Researcher: The target is the DNA repair protein RecO from Sulfobacillus, and the binder is a nanobody. Residues are counted straight along each chain, not by an antibody scheme.
Target sequence: MAQYQDHMLILKSRPYREADLLLTLFGIKSGKIGAVAKGARRPKSRLAGIYPLSYAVCQIYHGRSNLDTLTAVDLVDGFPSLQKDLDKLSWAMFLADFVDEMFQERDANPAVVPWLIAAWERLGVAPGSLSIALTASWHLLKLAGYTPKWDTCEICHKPPVPPTVVVDWENDVLYCHEHSPASHRENNHYGHFGMEISFGTLRTWQQWMTLDVSKIGNYDAKGLIAEQLFALFGRYVESHIGRMPRSLQFVREVENMVEKERNKPL
Starting nanobody: DVQLQASGGGSVQAGGSLRLSCVASQNVNTFSEIGWYRQVPGSQRERVALILEKWPLYAGSVEGRFTISRDNAKNSIYLQMNNLKPEDSAVYYCRAWLDGGYWGQGTQVTVSS

Co-folded model of the target and the binder:
């Protein structure tokens, strides 16, 4: 039983009992933990004003149960700009949910914290929310051990050339257009895990993977490239993680509503 | 017991540059997080830039204009501030985390339009 301090993301918060909050936290040393903030819903509480999608230094008491107790909090950044736009907020919530689903409890992964901080900060102040969130998501996948090698053709071992490539999201390989297997035919699903994408889509993904945390938001994807990157991400996550996070489905619905309004007839 | 000494503040016109320094009483590699905050009277301190482990992180309002760096040989952290704006006027503080949080003394930055 010990008290400890860590730098933590507050990923999720929900009411617990009459006056408490149940928190999902992600600490740079501690990894993902569950904690109760006792009395946090009372206005006079020292713990009042705790909310999700924030970054703080936390004092934690670890007792006999797996559920810890938050005893003090020193807010570092509350990311207030995220609250100004449903699109930005939806993507920030997705990233929190994605980390919660992808990483196991008490399994430290320090780089998760700076990637989420950088993504939340950039979402709050910049356009291109899809590109920001997907860039962060792919780096989070890399931190979780998911490192597809989409740089050279599996057959000829050369970088692919325009106009298109086939990405195999299941087996983590790619094929140049000339060497794609016949099993990618639409009417034959046996062994068919390929998605044909434009060369520009592949190049954008490759560029995103070269970014460090300070450059998130560079190489903003639009149009067909954005559509293909979103679809590829979805297929990759379903195949390797096992399901699509609900928050990603909500973001997709919000974006579809915005697209319909923008494309209305004159 | 960590001591931090910030310096380098001053007055400058908009568009100008300043470089802040923070000297630590121990090797800056030992801190899990170190960086710069700023405060305008009547407001809470806000994060400007920090190094979390090895990752530099910036507030959106200063990204592209400010650069945080460290010099392990001099036990120092620097904030290079370029293209300064009147809204950057504040008292700047360095802060470090080891087994707790430590604050340096403030240094005033004033940007006139």
């Amino acid at each position: 039983m010990a008290q400890y301090q860590d730098h933590m993301l507050i990923l999720k918060s929900r009411p617990y009992r009459e006056a408490d909050l149940l928190l999902t936290l992600f600490g740079i040393k501690s990894g993902k933990i569950g904690a109760v903030a006792k009395g946090a819903r009372r206005p006079k509480s020292r713990l009042a004003g705790i909310y999700p999608l924030s970054y703080a230094v936390c004092q934690i008491y670890h007792g006999r149960s797996n559920l810890d107790t938050l005893t003090a909090v020193d807010l570092v950044d509350g990311f207030p700009s995220l609250q100004k736009d449903l699109d930005k907020l939806s993507w920030a919530m997705f990233l929190a949910d994605f980390v919660d689903e992808m990483f196991q409890e008490r399994d430290a992964n320090p780089a998760v914290v700076p990637w989420l901080i950088a993504a939340w900060e950039r979402l709050g102040v910049a356009p291109g929310s899809l590109s920001i969130a997907l860039t962060a998501s792919w780096h989070l996948l890399k931190l979780a051990g998911y490192t597809p090698k989409w740089d050279t053709c599996e057959i000829c071992h050369k970088p692919p050339v325009p106009p298109t490539v086939v990405v195999d999201w299941e087996n983590d390989v790619l094929y140049c257009h000339e060497h794609s297997p016949a099993s990618h035919r639409e009417n034959n699903h046996y062994g068919h895990f390929g998605m044909e994408i434009s060369f520009g889509t592949l190049r954008t993904w490759q560029q995103w993977m070269t970014l460090d945390v300070s450059k998130i938001g560079n190489y903003d994807a639009k149009g067909l490239i954005a559509e293909q990157l979103f679809a590829l991400f979805g297929r990759y996550v379903e195949s390797h993680i096992g399901r699509m996070p609900r928050s990603l489905q909500f973001v997709r619905e919000v974006e579809n509503m915005v697209e319909k309004e923008r494309n209305k007839p004159l | 017991d960590v001591q931090l000494q910030a310096s380098g503040g001053g007055s400058v016109q908009a568009g100008g540059s300043l470089r802040l320094s923070c000297v630590a009483s121990q090797n800056v590699n030992t801190f899990s997080e170190i960086g710069w905050y700023r405060q305008v009277p009547g407001s809470q301190r806000e994060r400007v830039a920090l190094i979390l482990e090895k990752w530099p992180l910036y507030a959106g309002s200063v990204e592209g204009r400010f650069t945080i760096s460290r010099d392990n040989a001099k036990n120092s952290i620097y904030l290079q501030m370029n293209n300064l704006k009147p809204e950057d006027s504040a008292v700047y503080y360095c802060r470090a985390w080891l087994d707790g949080g430590y604050w340096g003394q403030g240094t005033q930055v004033t940007v006139s339009s």

Modeller: Every structure and outcome here is computed by a structure prediction model; none has been checked by experiment.

Researcher: The start is the first incumbent. Take S32R/W55I/P56F, with S32 in CDR1 and the other two in CDR2. Does it help or hurt?

Modeller: In the incumbent, W55 lies against the target's P110, A111 and P114. S32 only grazes the target's H7, and P56 only grazes V213. The mutant is predicted to hurt, by a wide margin, so the start stays the incumbent. The model finds no binding pose it trusts, so there are no new contacts to read. Isoleucine offers less surface than tryptophan and no aromatic ring, which may matter most, but three mutations arrive together and none can be blamed alone.

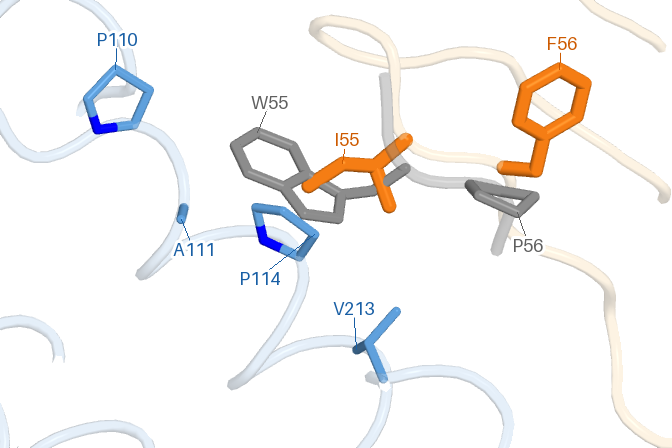
W55I and P56F near target residues P110, A111, P114 and V213, with the old side chains in gray, the new ones in orange and the target in blue. The close-ups each come from a single predicted structure, whose polar contacts are dashed; the text follows the consensus of the predictions, so the two can differ.

Researcher: I'm deciding whether to order the L52Y mutant, a single mutation in CDR2. Is it expected to bind the target better or worse than the incumbent?

Modeller: L52 sits against the target's I28, one nonpolar side chain on another. Worse: binding is predicted to drop a long way, and the incumbent is unchanged. Again the model settles on no reliable pose. Tyrosine is larger than leucine and brings a polar hydroxyl, so a likely reason is that it suits this nonpolar spot poorly. Here the mutation stands alone, so the predicted loss belongs to it.

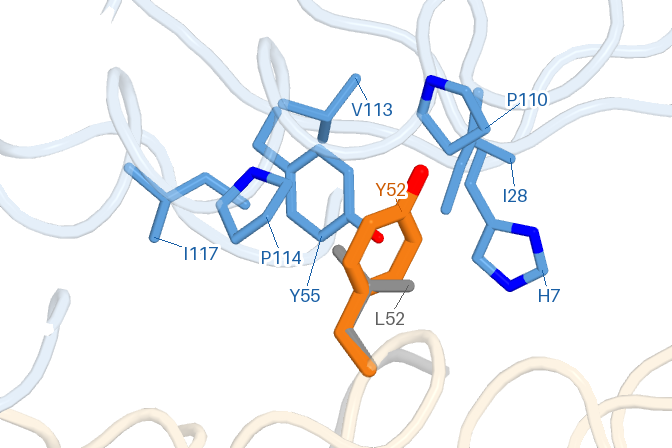
L52Y laid onto the earlier design's pose, near target residues H7, I28, Y55, P110, V113, P114 and I117.

Researcher: Next is E33W/E53S/A59H, one mutation in CDR1 and two in CDR2. What is your best estimate: does it strengthen, weaken or preserve binding?

Modeller: E33 packs against the target's H7 and hydrogen-bonds to its Y55. E53 rests on I28, and A59 comes only marginally near E121. By this estimate the mutant weakens binding, and severely; the start remains the incumbent. No dependable pose comes out, so the fate of those contacts is unknown. Tryptophan is much bulkier than glutamate and may not fit at 33, but the trial can't separate that from the other two mutations.

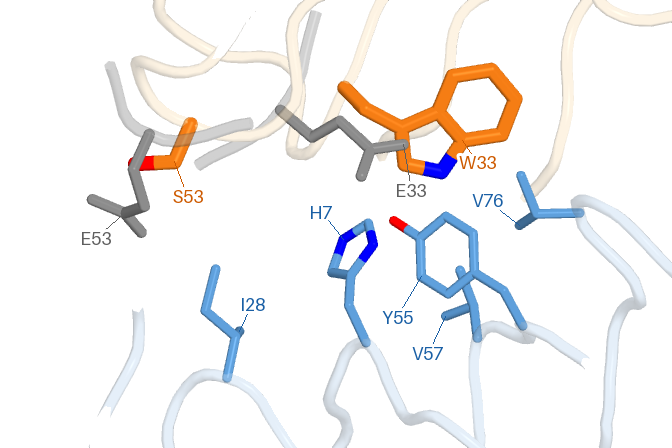
E33W and E53S near target residues H7, I28, Y55, V57 and V76.

Researcher: T30S/E53Q, then: CDR1 and CDR2 again. Help or hurt?

Modeller: T30 has no lasting contact with the target, while E53 packs on I28. The mutant is predicted to help, and the gain is large, so T30S and E53Q are both carried forward in a new incumbent. The contacts hardly change: S30 still touches nothing steadily, and Q53 still lies on I28. Glutamine is close to glutamate in size but uncharged, which may sit more easily beside a nonpolar isoleucine. That doesn't account for so large a gain, and the two mutations aren't tested apart.

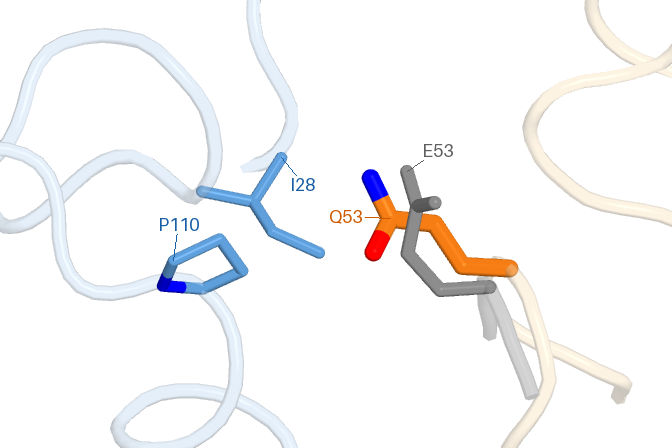
E53Q near target residues I28 and P110.

Researcher: On that incumbent I could order the L52I/Y58H mutant, both in CDR2. Is it predicted to bind better or worse?

Modeller: L52 now packs on H7, I28 and Y55 of the target, and Y58 just brushes E121. Worse: a plain predicted drop, though not a collapse, and the incumbent stays. I52 keeps I28 and Y55 but loses H7, while H58 is as marginal as Y58 was. Elsewhere E33 gains a hydrogen bond to H7 and contact with Y55, but W97 lets go of Q5 and D74. Isoleucine is the same size as leucine but branches differently, which may cost the H7 contact. How much Y58H adds is unclear.

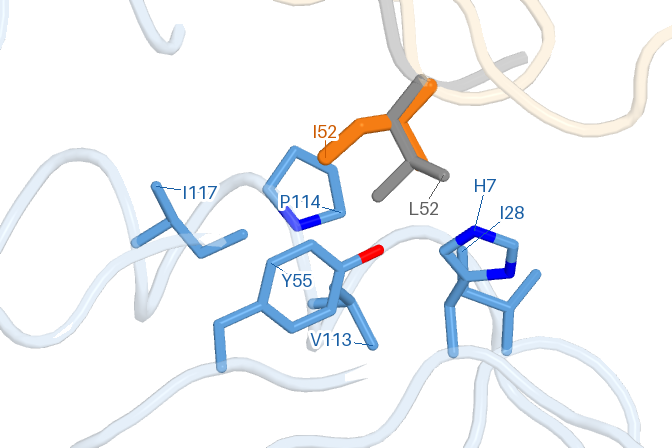
L52I near target residues H7, I28, Y55, V113, P114 and I117.

Researcher: G100R is a single mutation in CDR3. Your best estimate: stronger, weaker or preserved?

Modeller: G100 has only a marginal contact with the target's Q5. Binding strengthens, by this estimate; the gain is clear but not huge, and G100R joins the incumbent. R100 is just as marginal against Q5, so the contacts don't explain the gain. Arginine does add a positive charge near a stretch of target that includes the acidic D74, and a loose attraction is possible.

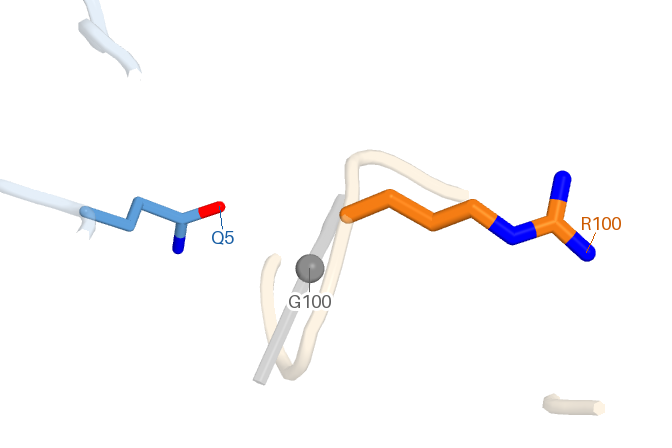
G100R near target residue Q5.

Researcher: S32T/W55M/R100L changes one residue in each CDR. Does it help or hurt?

Modeller: S32 now hydrogen-bonds to H7 and packs on it, W55 covers P110, A111 and P114, and R100 skims Q5. The mutant is predicted to hurt badly, and the incumbent holds. T32 still packs on H7 without the hydrogen bond. M55 keeps P114 and picks up V213 but gives up P110 and A111, and L100 touches nothing steadily. The backbone hydrogen bond from L98 to Q5 goes too. Methionine lacks tryptophan's broad aromatic face, a plausible part of the loss, with the three mutations still entangled.

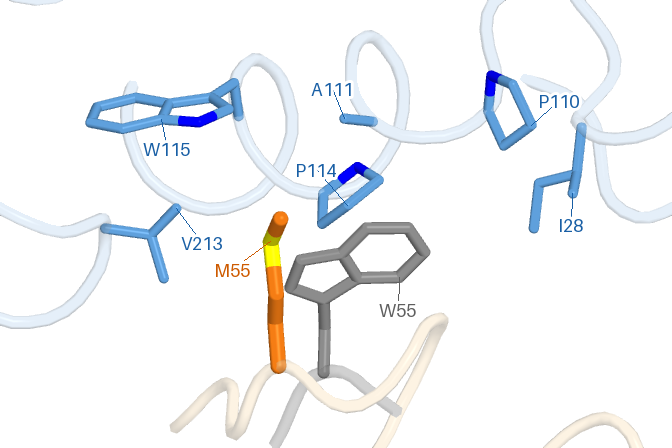
W55M near target residues I28, P110, A111, P114, W115 and V213.

Researcher: What about ordering the E33G/A59H/W97F mutant, with changes in CDR1, CDR2 and CDR3? Is it predicted to be better or worse than the incumbent?

Modeller: E33 packs on H7 and hydrogen-bonds to Y55. A59 is at the fringe of E121, and W97 packs on Q5, H7, V57 and D74. Better: binding is predicted to improve plainly, and all three mutations are carried forward. G33 hardly meets H7, but H59 now packs on E121 and V125. F97 holds H7 and V57, adds V76 and leaves Q5 and D74. The side chain of Y37 gains a hydrogen bond to the backbone of V76, though the R47 salt bridge with E121 is lost. Histidine is larger than alanine and polar, so it may suit the edge beside E121; the trio's gain can't be divided.

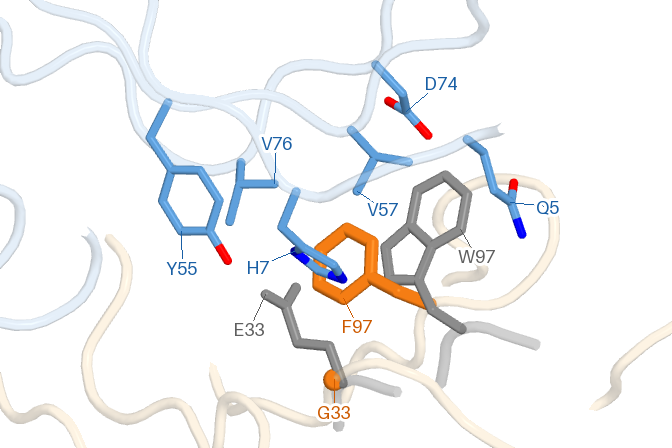
W97F and E33G near target residues Q5, H7, Y55, V57, D74 and V76.

Researcher: Y58E/R100Q pairs CDR2 with CDR3. Strengthens, weakens or preserves, at your best estimate?

Modeller: Y58 lightly touches E121 and R122, and R100 lightly touches Q5 and D74. It weakens binding, by this estimate, and by a lot; the incumbent stands. The model no longer commits to a pose. Glutamine drops the positive charge that arginine holds near D74, which may contribute, but Y58E could equally be responsible.

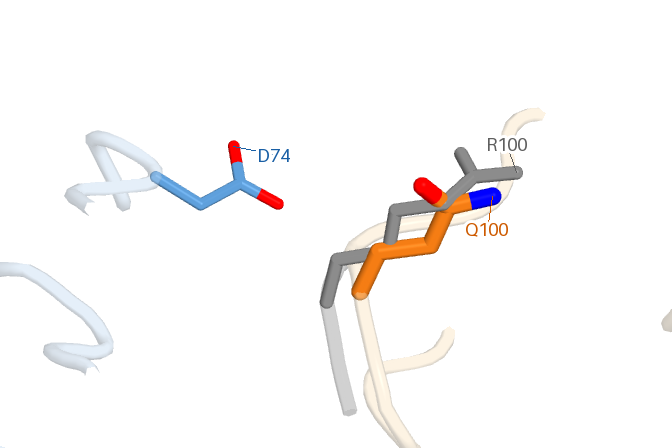
R100Q near target residue D74.

Researcher: L50K, alone, in CDR2. Does it help or hurt?

Modeller: L50 packs on the target's Y55. The mutation is predicted to hurt, heavily, and the incumbent is kept. No trustworthy pose remains. Lysine puts a positive charge where leucine offered a nonpolar surface to an aromatic ring, and burying that charge is probably costly. This is a single mutation, so the predicted loss is its own.

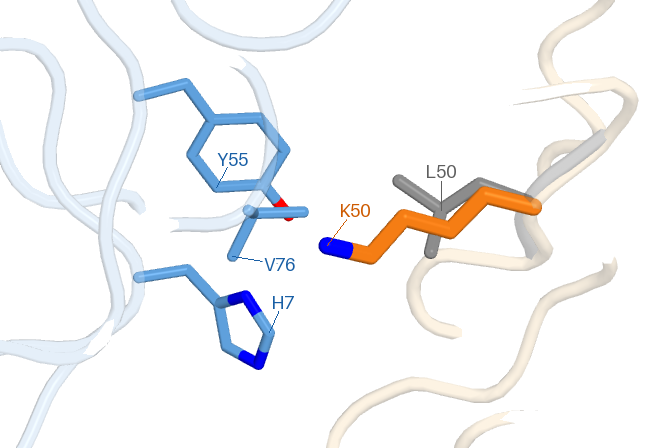
L50K laid onto the earlier design's pose, near target residues H7, Y55 and V76.

Researcher: L52N/F97Y is another I might order, CDR2 plus CDR3. Better or worse than the incumbent, as predicted?

Modeller: L52 packs on H7 and I28, and F97 on H7, V57 and V76. Worse: predicted binding falls far, with no change of incumbent. The pose is too uncertain to read contacts from. Both mutations add polar groups to largely nonpolar contacts, a reasonable suspicion for the loss, but which one weighs more is unknown.

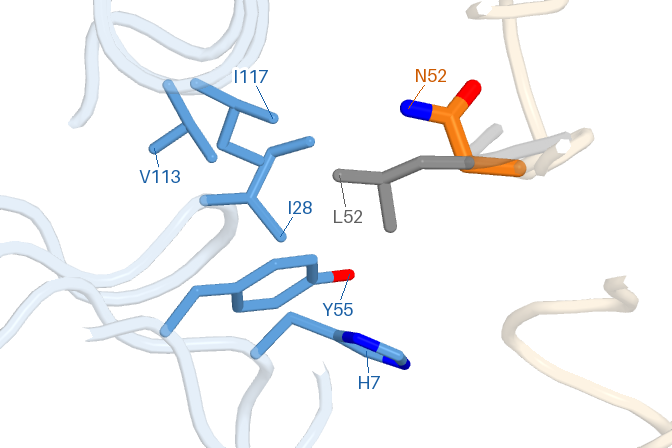
L52N laid onto the earlier design's pose, near target residues H7, I28, Y55, V113 and I117.

Researcher: Y58L/G101Y, in CDR2 and CDR3: what is your best estimate of its effect on binding?

Modeller: Y58 is at the margin of E121 and R122, while the backbone of G101 hydrogen-bonds to D74. The mutant weakens binding strongly, by this estimate, and is not carried forward. This time there is a pose. L58 still grazes E121, and Y101 packs on V57 and D74, but its backbone hydrogen bond is gone. So are Y37's bond to the V76 backbone, R95's to the L75 backbone and E63's salt bridge with K215. A bulky side chain in place of glycine may push CDR3 out of place, though Y58L may share the blame.

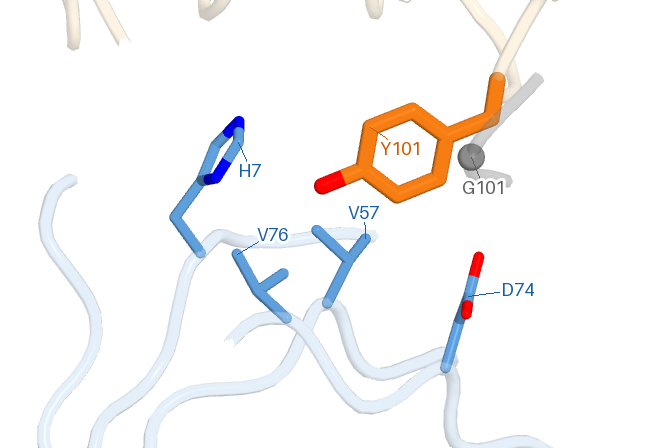
G101Y near target residues H7, V57, D74 and V76.

Researcher: L50D/L57G/F97I changes two CDR2 leucines and the CDR3 phenylalanine. Help or hurt?

Modeller: L50 packs on Y55, L57 on P114, I117 and V213, and F97 on H7, V57 and V76. It is predicted to hurt, by a large margin, and the incumbent survives. No pose earns confidence. Aspartate brings charge, glycine removes a whole side chain and isoleucine lacks an aromatic ring, so nonpolar contact probably suffers; the shares can't be told apart.

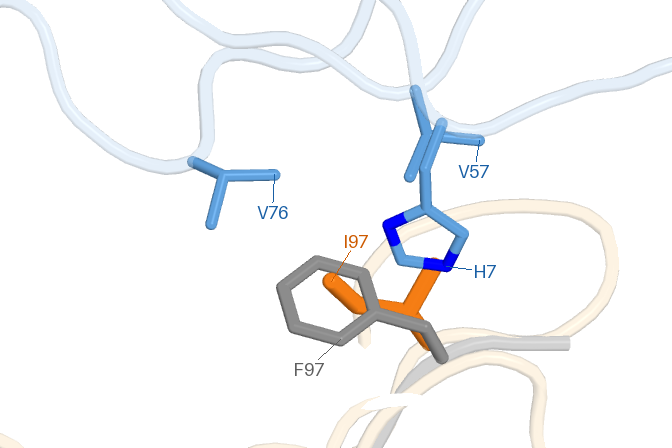
F97I laid onto the earlier design's pose, near target residues H7, V57 and V76.

Researcher: If I order the F97Y/R100S mutant, both in CDR3, is binding expected to be better or worse?

Modeller: F97 packs on H7, V57 and V76, and R100 skirts Q5 and D74. Worse, and far worse, by prediction; the incumbent stays. Y97 keeps H7 and V57 but loses V76, and S100 is near Q5 only. Y37 loses its hydrogen bond to the V76 backbone, L57 leaves V213 and H59 leaves E121, while R47 gains a salt bridge with E121. The added hydroxyl may sit badly near V76, but the loss of arginine's charge is mixed in.

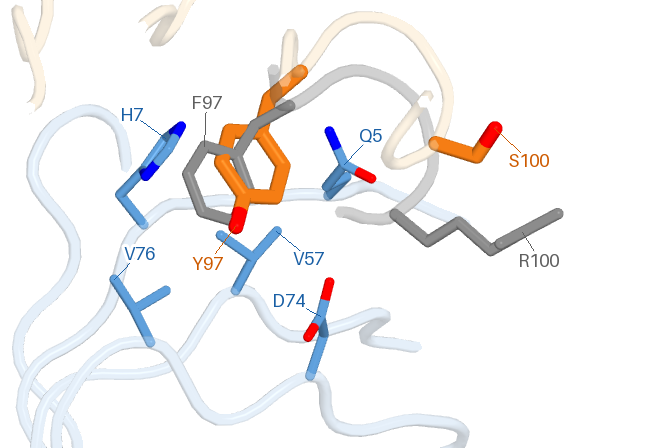
F97Y and R100S near target residues Q5, H7, V57, D74 and V76.

Researcher: Y58R, on its own in CDR2. Strengthens, weakens or preserves?

Modeller: Y58 has only slight contact with E121 and R122. The mutation weakens binding greatly, by this estimate, and is left out. R58 still just touches E121. R47 and the backbone of H59 gain bonds to E121, but G60 loses its backbone hydrogen bond there, and E63 swaps its salt bridge from K215 to R122. Opposite charges at 58 and E121 ought to attract, so the contacts don't explain the size of this loss.

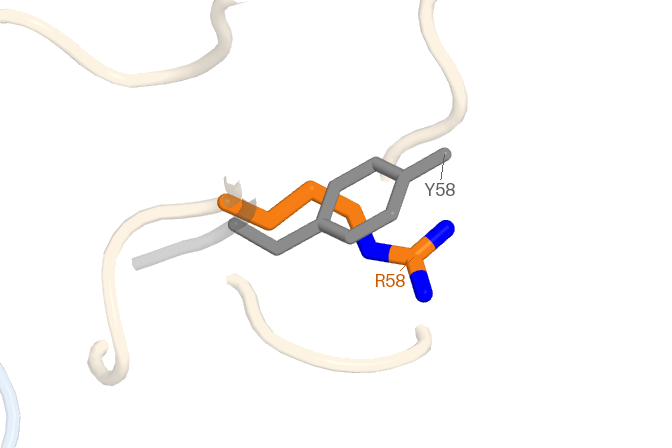
Y58R, with no target residue close enough to be drawn.

Researcher: G33P/L50V, CDR1 and CDR2. Does it help or hurt?

Modeller: G33 barely meets H7, and L50 packs on Y55. The mutant is predicted to hurt severely, so the incumbent doesn't change. No pose is reliable enough to describe. Proline is more rigid than glycine, and valine is smaller than leucine; either could be at fault.

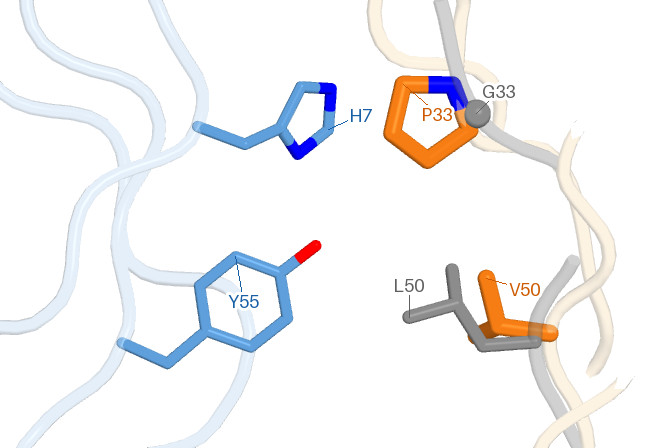
G33P and L50V laid onto the earlier design's pose, near target residues H7 and Y55.

Researcher: Which design is best overall, then?

Modeller: The incumbent from E33G/A59H/W97F, which also carries T30S, E53Q and G100R. It is predicted to bind far better than the start, with a confident interface.
Final sequence: DVQLQASGGGSVQAGGSLRLSCVASQNVNSFSGIGWYRQVPGSQRERVALILQKWPLYHGSVEGRFTISRDNAKNSIYLQMNNLKPEDSAVYYCRAFLDRGYWGQGTQVTVSS

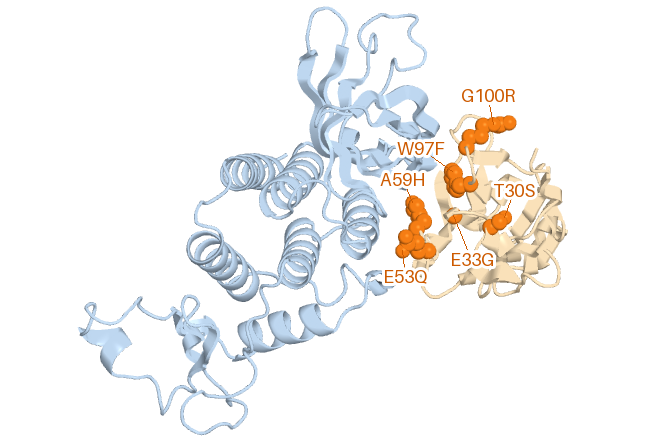
The whole final complex, with the target in pale blue, the nanobody in pale orange and the side chains that differ from the start as orange spheres.

Researcher: What does this target want from a binder?

Modeller: The predictions favor a nonpolar core. Leucine suits 50, against Y55, and 52, against H7 and I28: L50K and L52Y each fail alone, and every other replacement there falls within a losing combination. W55, over P110, A111 and P114, and L57, over P114, I117 and V213, also look worth keeping, though they change only in combinations. At 97, tryptophan and phenylalanine both appear in good designs, while tyrosine and isoleucine appear only in losing ones.

Around that core, keep Y58: Y58R alone is heavily penalized, for reasons the contacts don't show. R100 is favored over glycine on its own evidence. Small residues look safer at 33 than tryptophan or proline, and glycine looks right at 101, both with the doubt that combinations leave. Q53 and H59 belong to the best design, but neither is tested alone. The final model also pairs R47 with D77, R95 with D74 and E63 with K215; none of these binder residues is ever mutated, so leaving them alone is caution, not a tested lesson.

What to avoid is charge or added polarity in the leucine core, and several changes at once among residues that already fit.